# Tuning a minibinder against a Thermotogaceae MoaD family protein

The binder covered a surface of this Thermotogaceae MoaD family protein made largely of strands and loops. Hydrophobic and aromatic side chains lay along the strands, with charged residues nearby, and the site continued onto the target's C-terminal tail, which ends in two glycines.

Target sequence: MKIRFGNMVDNLVGIKEIEVCGRSLDEIFKNLSSSLKKNVNLLIDEKRESVYLVVENDGKFLKNWVIALHNGVNLLDIDRDALQDGELVIFVPVSGG

Starting binder, 91 residues: SPKEIRIYKIKQKGKWYAVILLEDKEYGILPGFMFEIPEKHADKIVELLRKFAAENKDKLMKLQRDPKNGEIIKNALNEFVQILKKLVEAQ

Predicted structure:
């Protein structure tokens, strides 16, 4: 999986993009965290229809509401049990109103 | 440098949004903009935004590269989306 981070998120994570192996989101983010030596997780709240990027920095967890697109499709709209390889784009949306 | 403007209809937190994502090969994924839209007209609003983005791609990408223009662009896009929402609802 190629993971690409939006401008604000890349500062939190410390990288703009990285290739990470994994057959599930949990495995991908475990391997991502190992590669970065920093805890980075994706939290999916199915009930609230929301996705959060959780980044540990200096013993604090920073929880950010994000939009995550897998191969151009909203991550909430795919079958995550049959996750295909490809591209995962993660960014913090800037609300205009 | 390749430039991409992508516009998505996204449901999240029980609401529908038009999401505008600007990507530049040199600068990466620039800050994305998100505007709440009514579900009823979401497809038409996104269609009109895609036409606008295609017609103004170079101008939008040039402005977005300068961080000083970010708030101006956000406010202008918000005003445009509000106009589109009113226009489609009047139909």
């Amino acid at each position: 999986m190629k993971i690409r981070f939006g401008n604000m998120v890349d500062n939190l994570v410390g990288i703009k993009e990285i290739e990470v192996c994994g057959r599930s989101l949990d495995e991908i983010f475990k391997n991502l965290s190992s590669s970065l030596k920093k805890n980075v997780n994706l939290l999916i709240d199915e009930k609230r229809e929301s996705v959060y990027l959780v980044v540990e920095n200096d013993g604090k967890f920073l929880k950010n509401w994000v939009i995550a697109l897998h191969n151009g499709v909203n991550l909430l709209d795919i079958d995550r049990d049959a996750l295909q390889d490809g591209e995962l784009v993660i960014f913090v949306p800037v609300s205009g109103g | 440098s390749p430039k991409e403007i992508r516009i998505y209809k996204i449901k999240q937190k029980g609401k529908w949004y038009a999401v505008i994502l600007l990507e530049d090969k040199e600068y990466g994924i620039l800050p994305g903009f998100m505007f709440e839209i009514p579900e009823k007209h979401a497809d038409k609003i996104v269609e009109l935004l895609r036409k606008f983005a295609a017609e103004n791609k170079d101008k939008l990408m040039k402005l977005q590269r300068d961080p000083k223009n970010g708030e101006i662009i956000k406010n202008a896009l918000n005003e445009f989306v509000q106009i589109l929402k009113k226009l489609v609802e009047a139909q």

In the starting complex, the binder's first strand and the following loop met target E49, W65, L69 and N74. Its second strand covered target I67 and F91 and reached R4, while its third formed backbone hydrogen bonds with target N7, V94 and G96.

All structures and binding outcomes here were predicted by computer, and none was measured. Each design added one mutation to the parent sequence, meaning the best-ranked sequence up to that point.

## Design 1: N78→S

With N78→S, predicted affinity for the target stayed about the same. In the binder's second helix, asparagine had rested against target G96, whereas serine hydrogen-bonded to that residue's backbone. One modest contact with the tail apparently substituted for another, and binder Q12 also lost contact with target L76. The parent sequence kept N78.

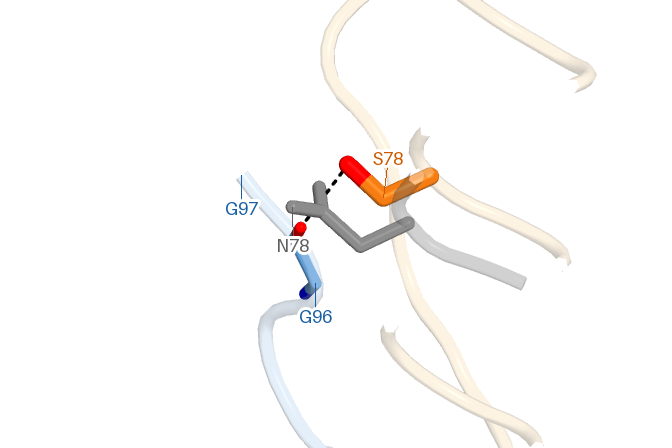
Binder N78→S near target G96 and G97, with the old side chain in gray, the new one in orange and target residues in blue. Throughout, dashed lines are the polar contacts of just the one model drawn; some don't hold up in repeat predictions, and the text doesn't count them.

## Design 2: E23→D

For E23→D, the prediction was improved binding relative to the parent sequence. This second-strand position formed a salt bridge with target R4 both before and after the mutation. Aspartate is one methylene shorter, so it may have held the same charge pair with less flexibility to give up. Binder V19 lost contact with target I67, but the design still came out ahead, and D23 was carried forward.

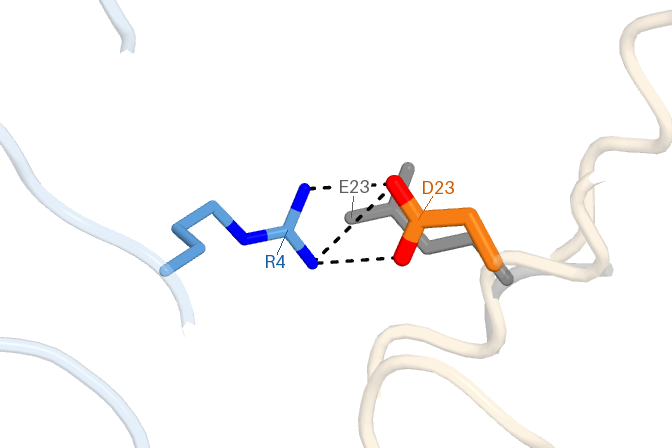
Binder E23→D beside target R4.

## Design 3: K13→G

Following K13→G, the binder was expected to bind the target more tightly. In the loop after the first strand, lysine had lain against target S50 and W65 and made backbone hydrogen bonds with target R48 and E49. Glycine kept only the bond to E49.

Since fewer contacts gave a better result, the lysine probably carried a cost, perhaps from fitting a long side chain into this loop or placing a positive charge near target R48. G13 joined D23 in the parent sequence.

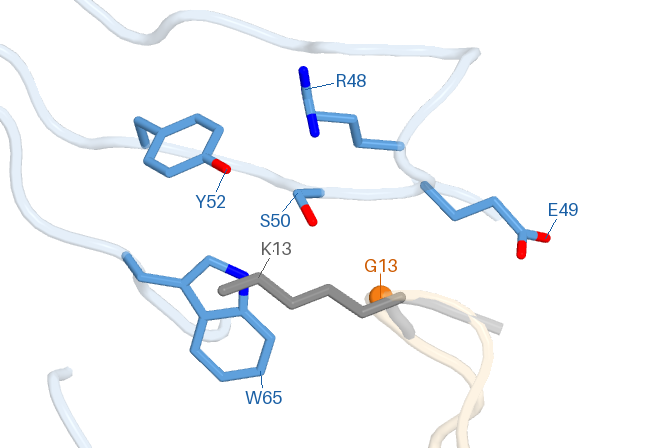
Binder K13→G with target R48, E49, S50, Y52 and W65.

## Design 4: P31→V

Relative to the parent sequence, P31→V greatly strengthened the predicted association. Both residues touched target N7 from the third strand, but their surroundings changed. Binder L30 gained contact with target R4, while binder I29 lost its contacts with target R4 and G6. The backbone of binder G28 gained a hydrogen bond to target K16, and binder R6 came near the like-charged target R4.

Proline restricts the backbone and lacks an amide hydrogen, whereas valine is well suited to strands. The mutation plausibly let this whole segment settle better against the target. V31 was carried forward.

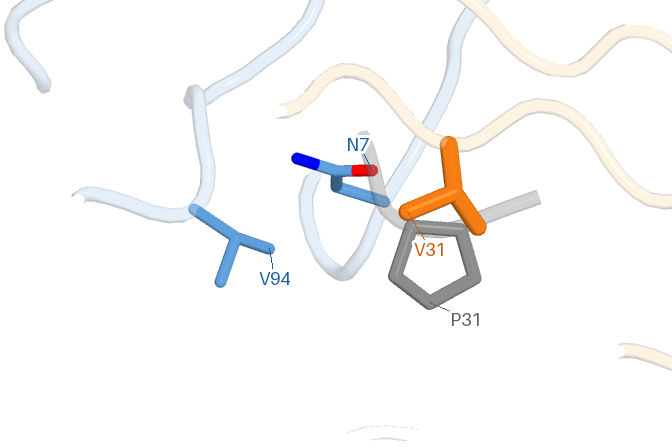
Binder P31→V with target N7 and V94.

## Design 5: V19→I

In the V19→I variant, the binder's modelled hold on the target was essentially unchanged. Either side chain sat against target F91 from the second strand, suggesting that valine already supplied enough hydrophobic surface. New contacts from binder I10 to target I67 and from binder K74 to target S95 brought no clear benefit, so V19 stayed.

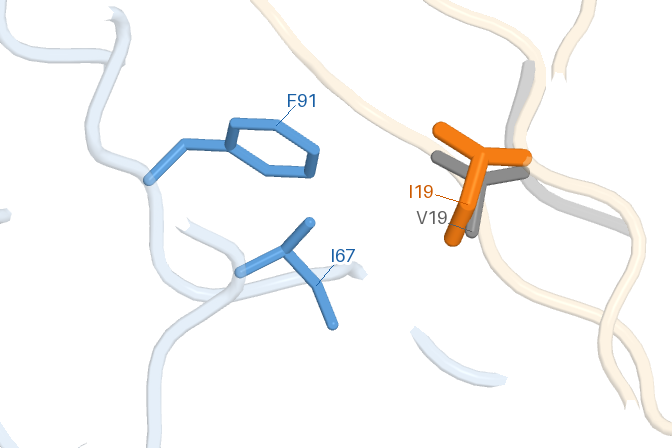
Binder V19→I beside target I67 and F91.

## Design 6: G13→K

With G13→K, predicted affinity decreased. Putting lysine back in the loop restored its contacts with target S50 and W65, along with the backbone hydrogen bond to target R48. This repeated the comparison in design 3, now with V31 present, and again suggested that lysine cost more than its contacts returned. The parent sequence kept glycine.

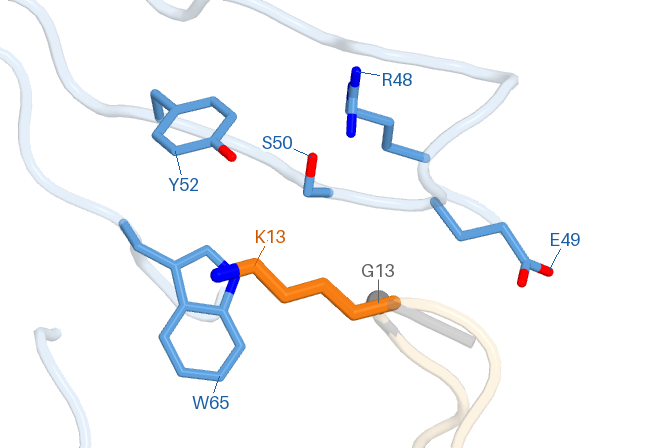
Binder G13→K among target R48, E49, S50, Y52 and W65.

## Design 7: F33→V

For F33→V, the prediction was much weaker binding than for the parent sequence. The phenylalanine on the third strand had pressed against target V94, which the smaller valine only grazed. A new contact between binder M34 and target I67 did not compensate. Although valine suits strands, this position seemingly needed the reach and broad nonpolar face of the ring to hold the target's tail. F33 was retained.

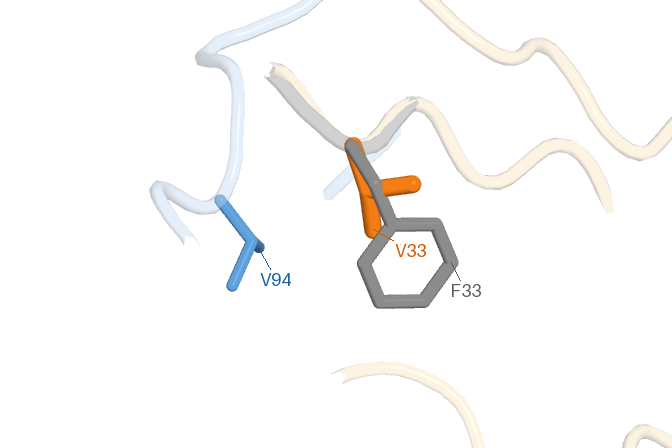
Binder F33→V next to target V94.

## Design 8: K11→R

Following K11→R, the binder was expected to bind about as tightly as the parent sequence. Arginine preserved this first-strand position's salt bridge with target E49 and its backbone hydrogen bond to target N74, so either positive side chain appeared adequate. Binder N78 also gained a hydrogen bond to the backbone of target G97, without evident benefit. K11 stayed.

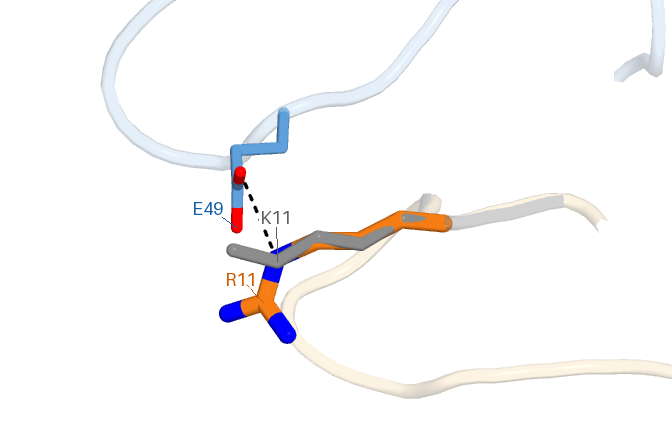
Binder K11→R beside target E49.

## Design 9: K25→R

Relative to the parent sequence, K25→R did not appreciably alter the computed association. This loop lysine had touched target R4 despite their matching charges. Arginine kept that contact and added salt bridges with target E17 and E87, but also approached the positive target K2. Attraction and repulsion may have cancelled on this mixed patch, and the mutation was not kept.

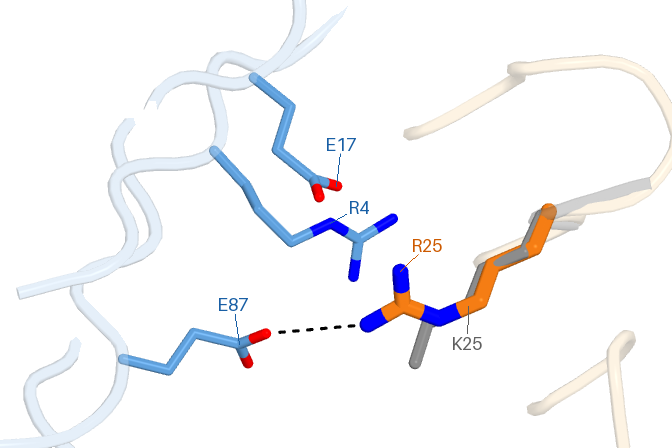
Binder K25→R with target R4, E17 and E87.

## Design 10: I10→Y

In the I10→Y variant, the binder's predicted hold was far weaker. Isoleucine on the first strand had contacted target N74. Tyrosine kept that contact, added a hydrogen bond to it and reached target I67 and L69. Binder V19 and M34 also gained contact with target I67, while binder Q12 lost target L76.

These mostly added contacts did not explain the large drop. One possibility is that the bulky ring and its polar hydroxyl fitted only at the expense of the surrounding interface. I10 was retained.

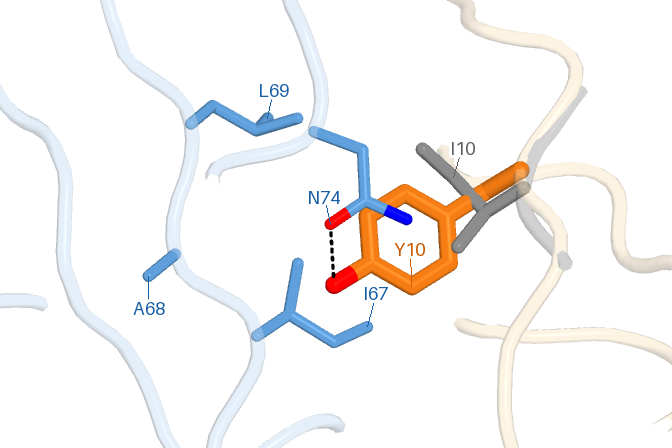
Binder I10→Y among target I67, A68, L69 and N74.

## Design 11: R6→E

With R6→E, predicted affinity stayed roughly level. The first-strand arginine had formed a salt bridge with target E87 while sitting near the positive target R4. Glutamate made no lasting contact with the target. Removing an attraction and a repulsion together probably left little net change, and the parent sequence kept R6.

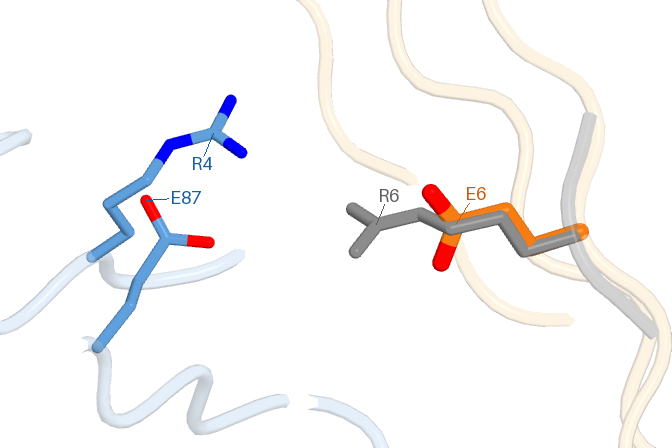
Binder R6→E with target R4 and E87.

## Design 12: K74→Y

For K74→Y, the prediction was binding on a par with the parent sequence. From the second helix, lysine had touched target V94 and G96. Tyrosine lay against target S95 and G96 and hydrogen-bonded to the G96 backbone. Meanwhile, target G96 lost its backbone bond with binder M34 and its contact with binder F35. This looked like an even trade in how the tail was held, and K74 stayed.

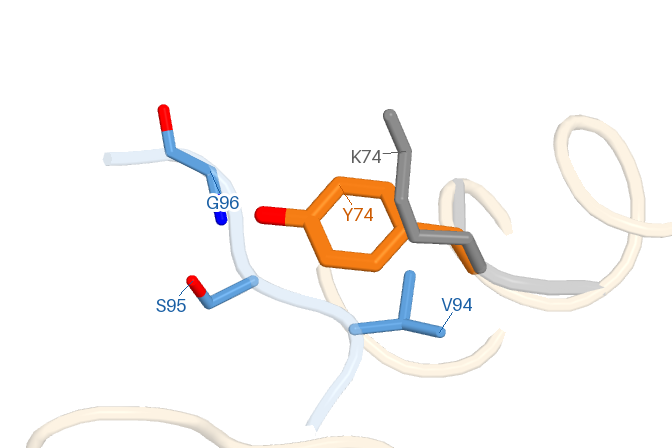
Binder K74→Y alongside target V94, S95 and G96.

## Design 13: G13→S

Following G13→S, the binder was expected to hold the target about as tightly as before. Serine kept the loop's backbone bond with target E49, hydrogen-bonded to target S50 and W65, and rested against the tryptophan. Elsewhere, binder Q12 lost contact with target S50 and binder V19 gained target I67.

Glycine was therefore not essential. Taken with the lysine results, this suggested a preference for a small, uncharged residue. G13 remained in the parent sequence.

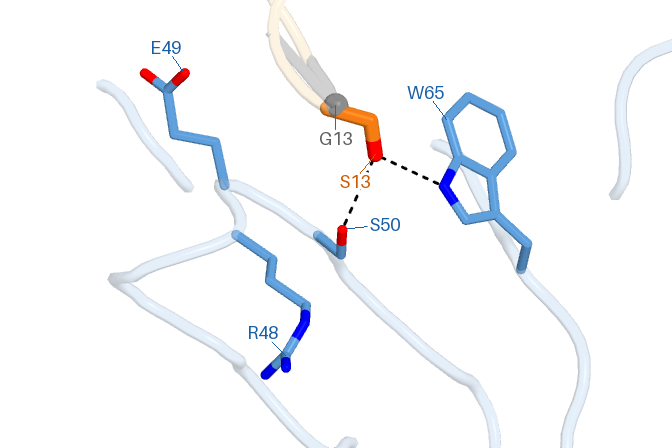
Binder G13→S with target R48, E49, S50 and W65.

## Design 14: G28→Q

Relative to the parent sequence, G28→Q left the modelled association much the same. Glycine in the third strand had hydrogen-bonded to target K16 through its backbone, whereas glutamine leaned against that lysine instead. Binder Q12 also lost contact with target S50. Neither way of meeting target K16 seemed clearly preferable, so G28 was kept.

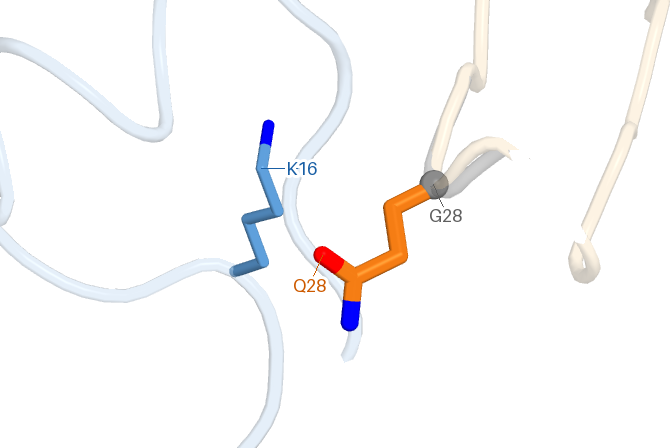
Binder G28→Q beside target K16.

## Design 15: N78→L

In the N78→L variant, the binder's predicted hold was about unchanged. In this parent sequence, the second-helix asparagine only brushed target G96 and G97, and leucine made fuller contact with both. Terminal glycines offer little hydrophobic surface to bury, which may be why leucine, like serine earlier, made little difference. N78 stayed.

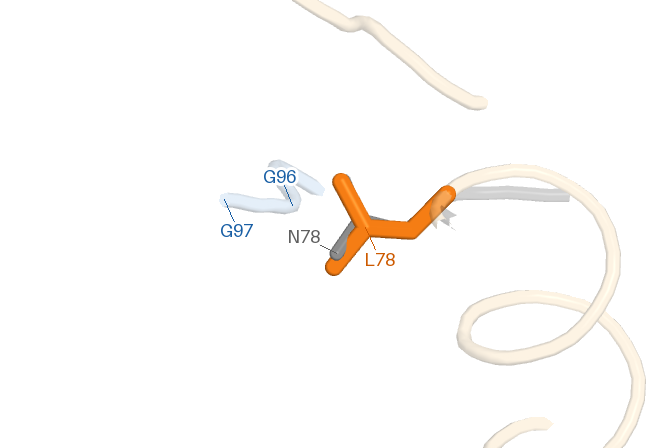
Binder N78→L near target G96 and G97.

## Design 16: Q12→Y

With Q12→Y, predicted affinity fell sharply. The first-strand glutamine had fitted against target S50, W65 and L76 and hydrogen-bonded to the backbone of target V66. Tyrosine kept contact with W65 and L76 but lost S50 and V66, hydrogen-bonding instead to W65 and the backbone of target E49.

Its neighbours were disturbed too. Binder I10 lost target N74, binder K11 lost its salt bridge with target E49, and binder G13 exchanged its backbone-to-backbone bond with E49 for a different hydrogen bond. The rigid ring probably disrupted a polar network that the slimmer amide had fitted. Q12 was retained.

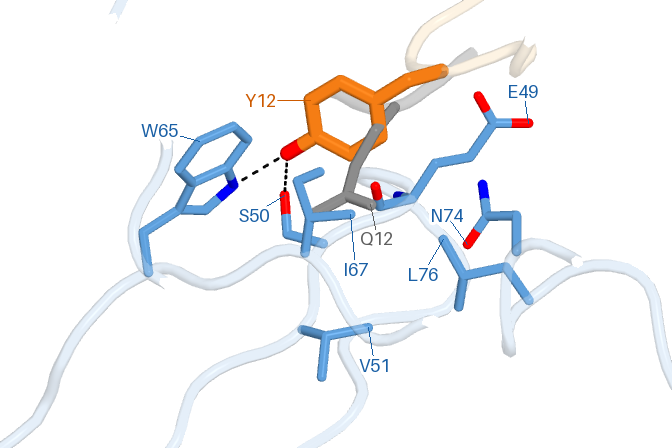
Binder Q12→Y among target E49, S50, W65, N74 and L76.

## What this target wants from a binder

The best design combined E23→D, K13→G and P31→V. It was predicted to bind far better than the starting sequence, and its interface was modelled with confidence.

Final binder: SPKEIRIYKIKQGGKWYAVILLDDKEYGILVGFMFEIPEKHADKIVELLRKFAAENKDKLMKLQRDPKNGEIIKNALNEFVQILKKLVEAQ

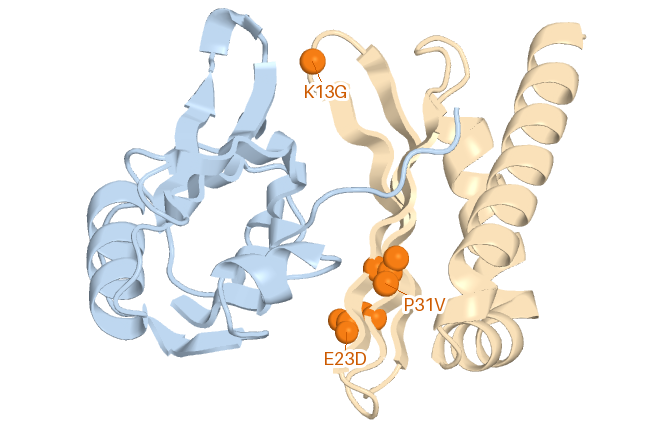
The whole final complex, with the target in pale blue, the binder in pale orange and the side chains that differ from the start as orange spheres.

The predictions favored a third strand that made backbone hydrogen bonds with target N7, V94 and G96. It did best with a strand-forming valine at binder position 31 and a large hydrophobic ring at 33 against target V94. On the first strand, they favored compact, nonpolar I10 and the amide of Q12, followed by a small loop residue, glycine or serine, at 13.

At the charged sites, aspartate at binder position 23 suited target R4 better than glutamate, while lysine or arginine at 11 paired comparably with target E49. Valine or isoleucine at binder position 19 covered target F91. Binder Y8, L21 and M34 also supplied packing, although their side chains were not varied.

The residues to avoid in the binder, according to these predictions, were proline at 31, lysine at 13, valine at 33 and tyrosine at 10 or 12. The mutations tried at 6, 25, 28, 74 and 78 changed little. Overall, suitable side-chain size and backbone fit appeared to matter more for predicted binding than extra contacts did.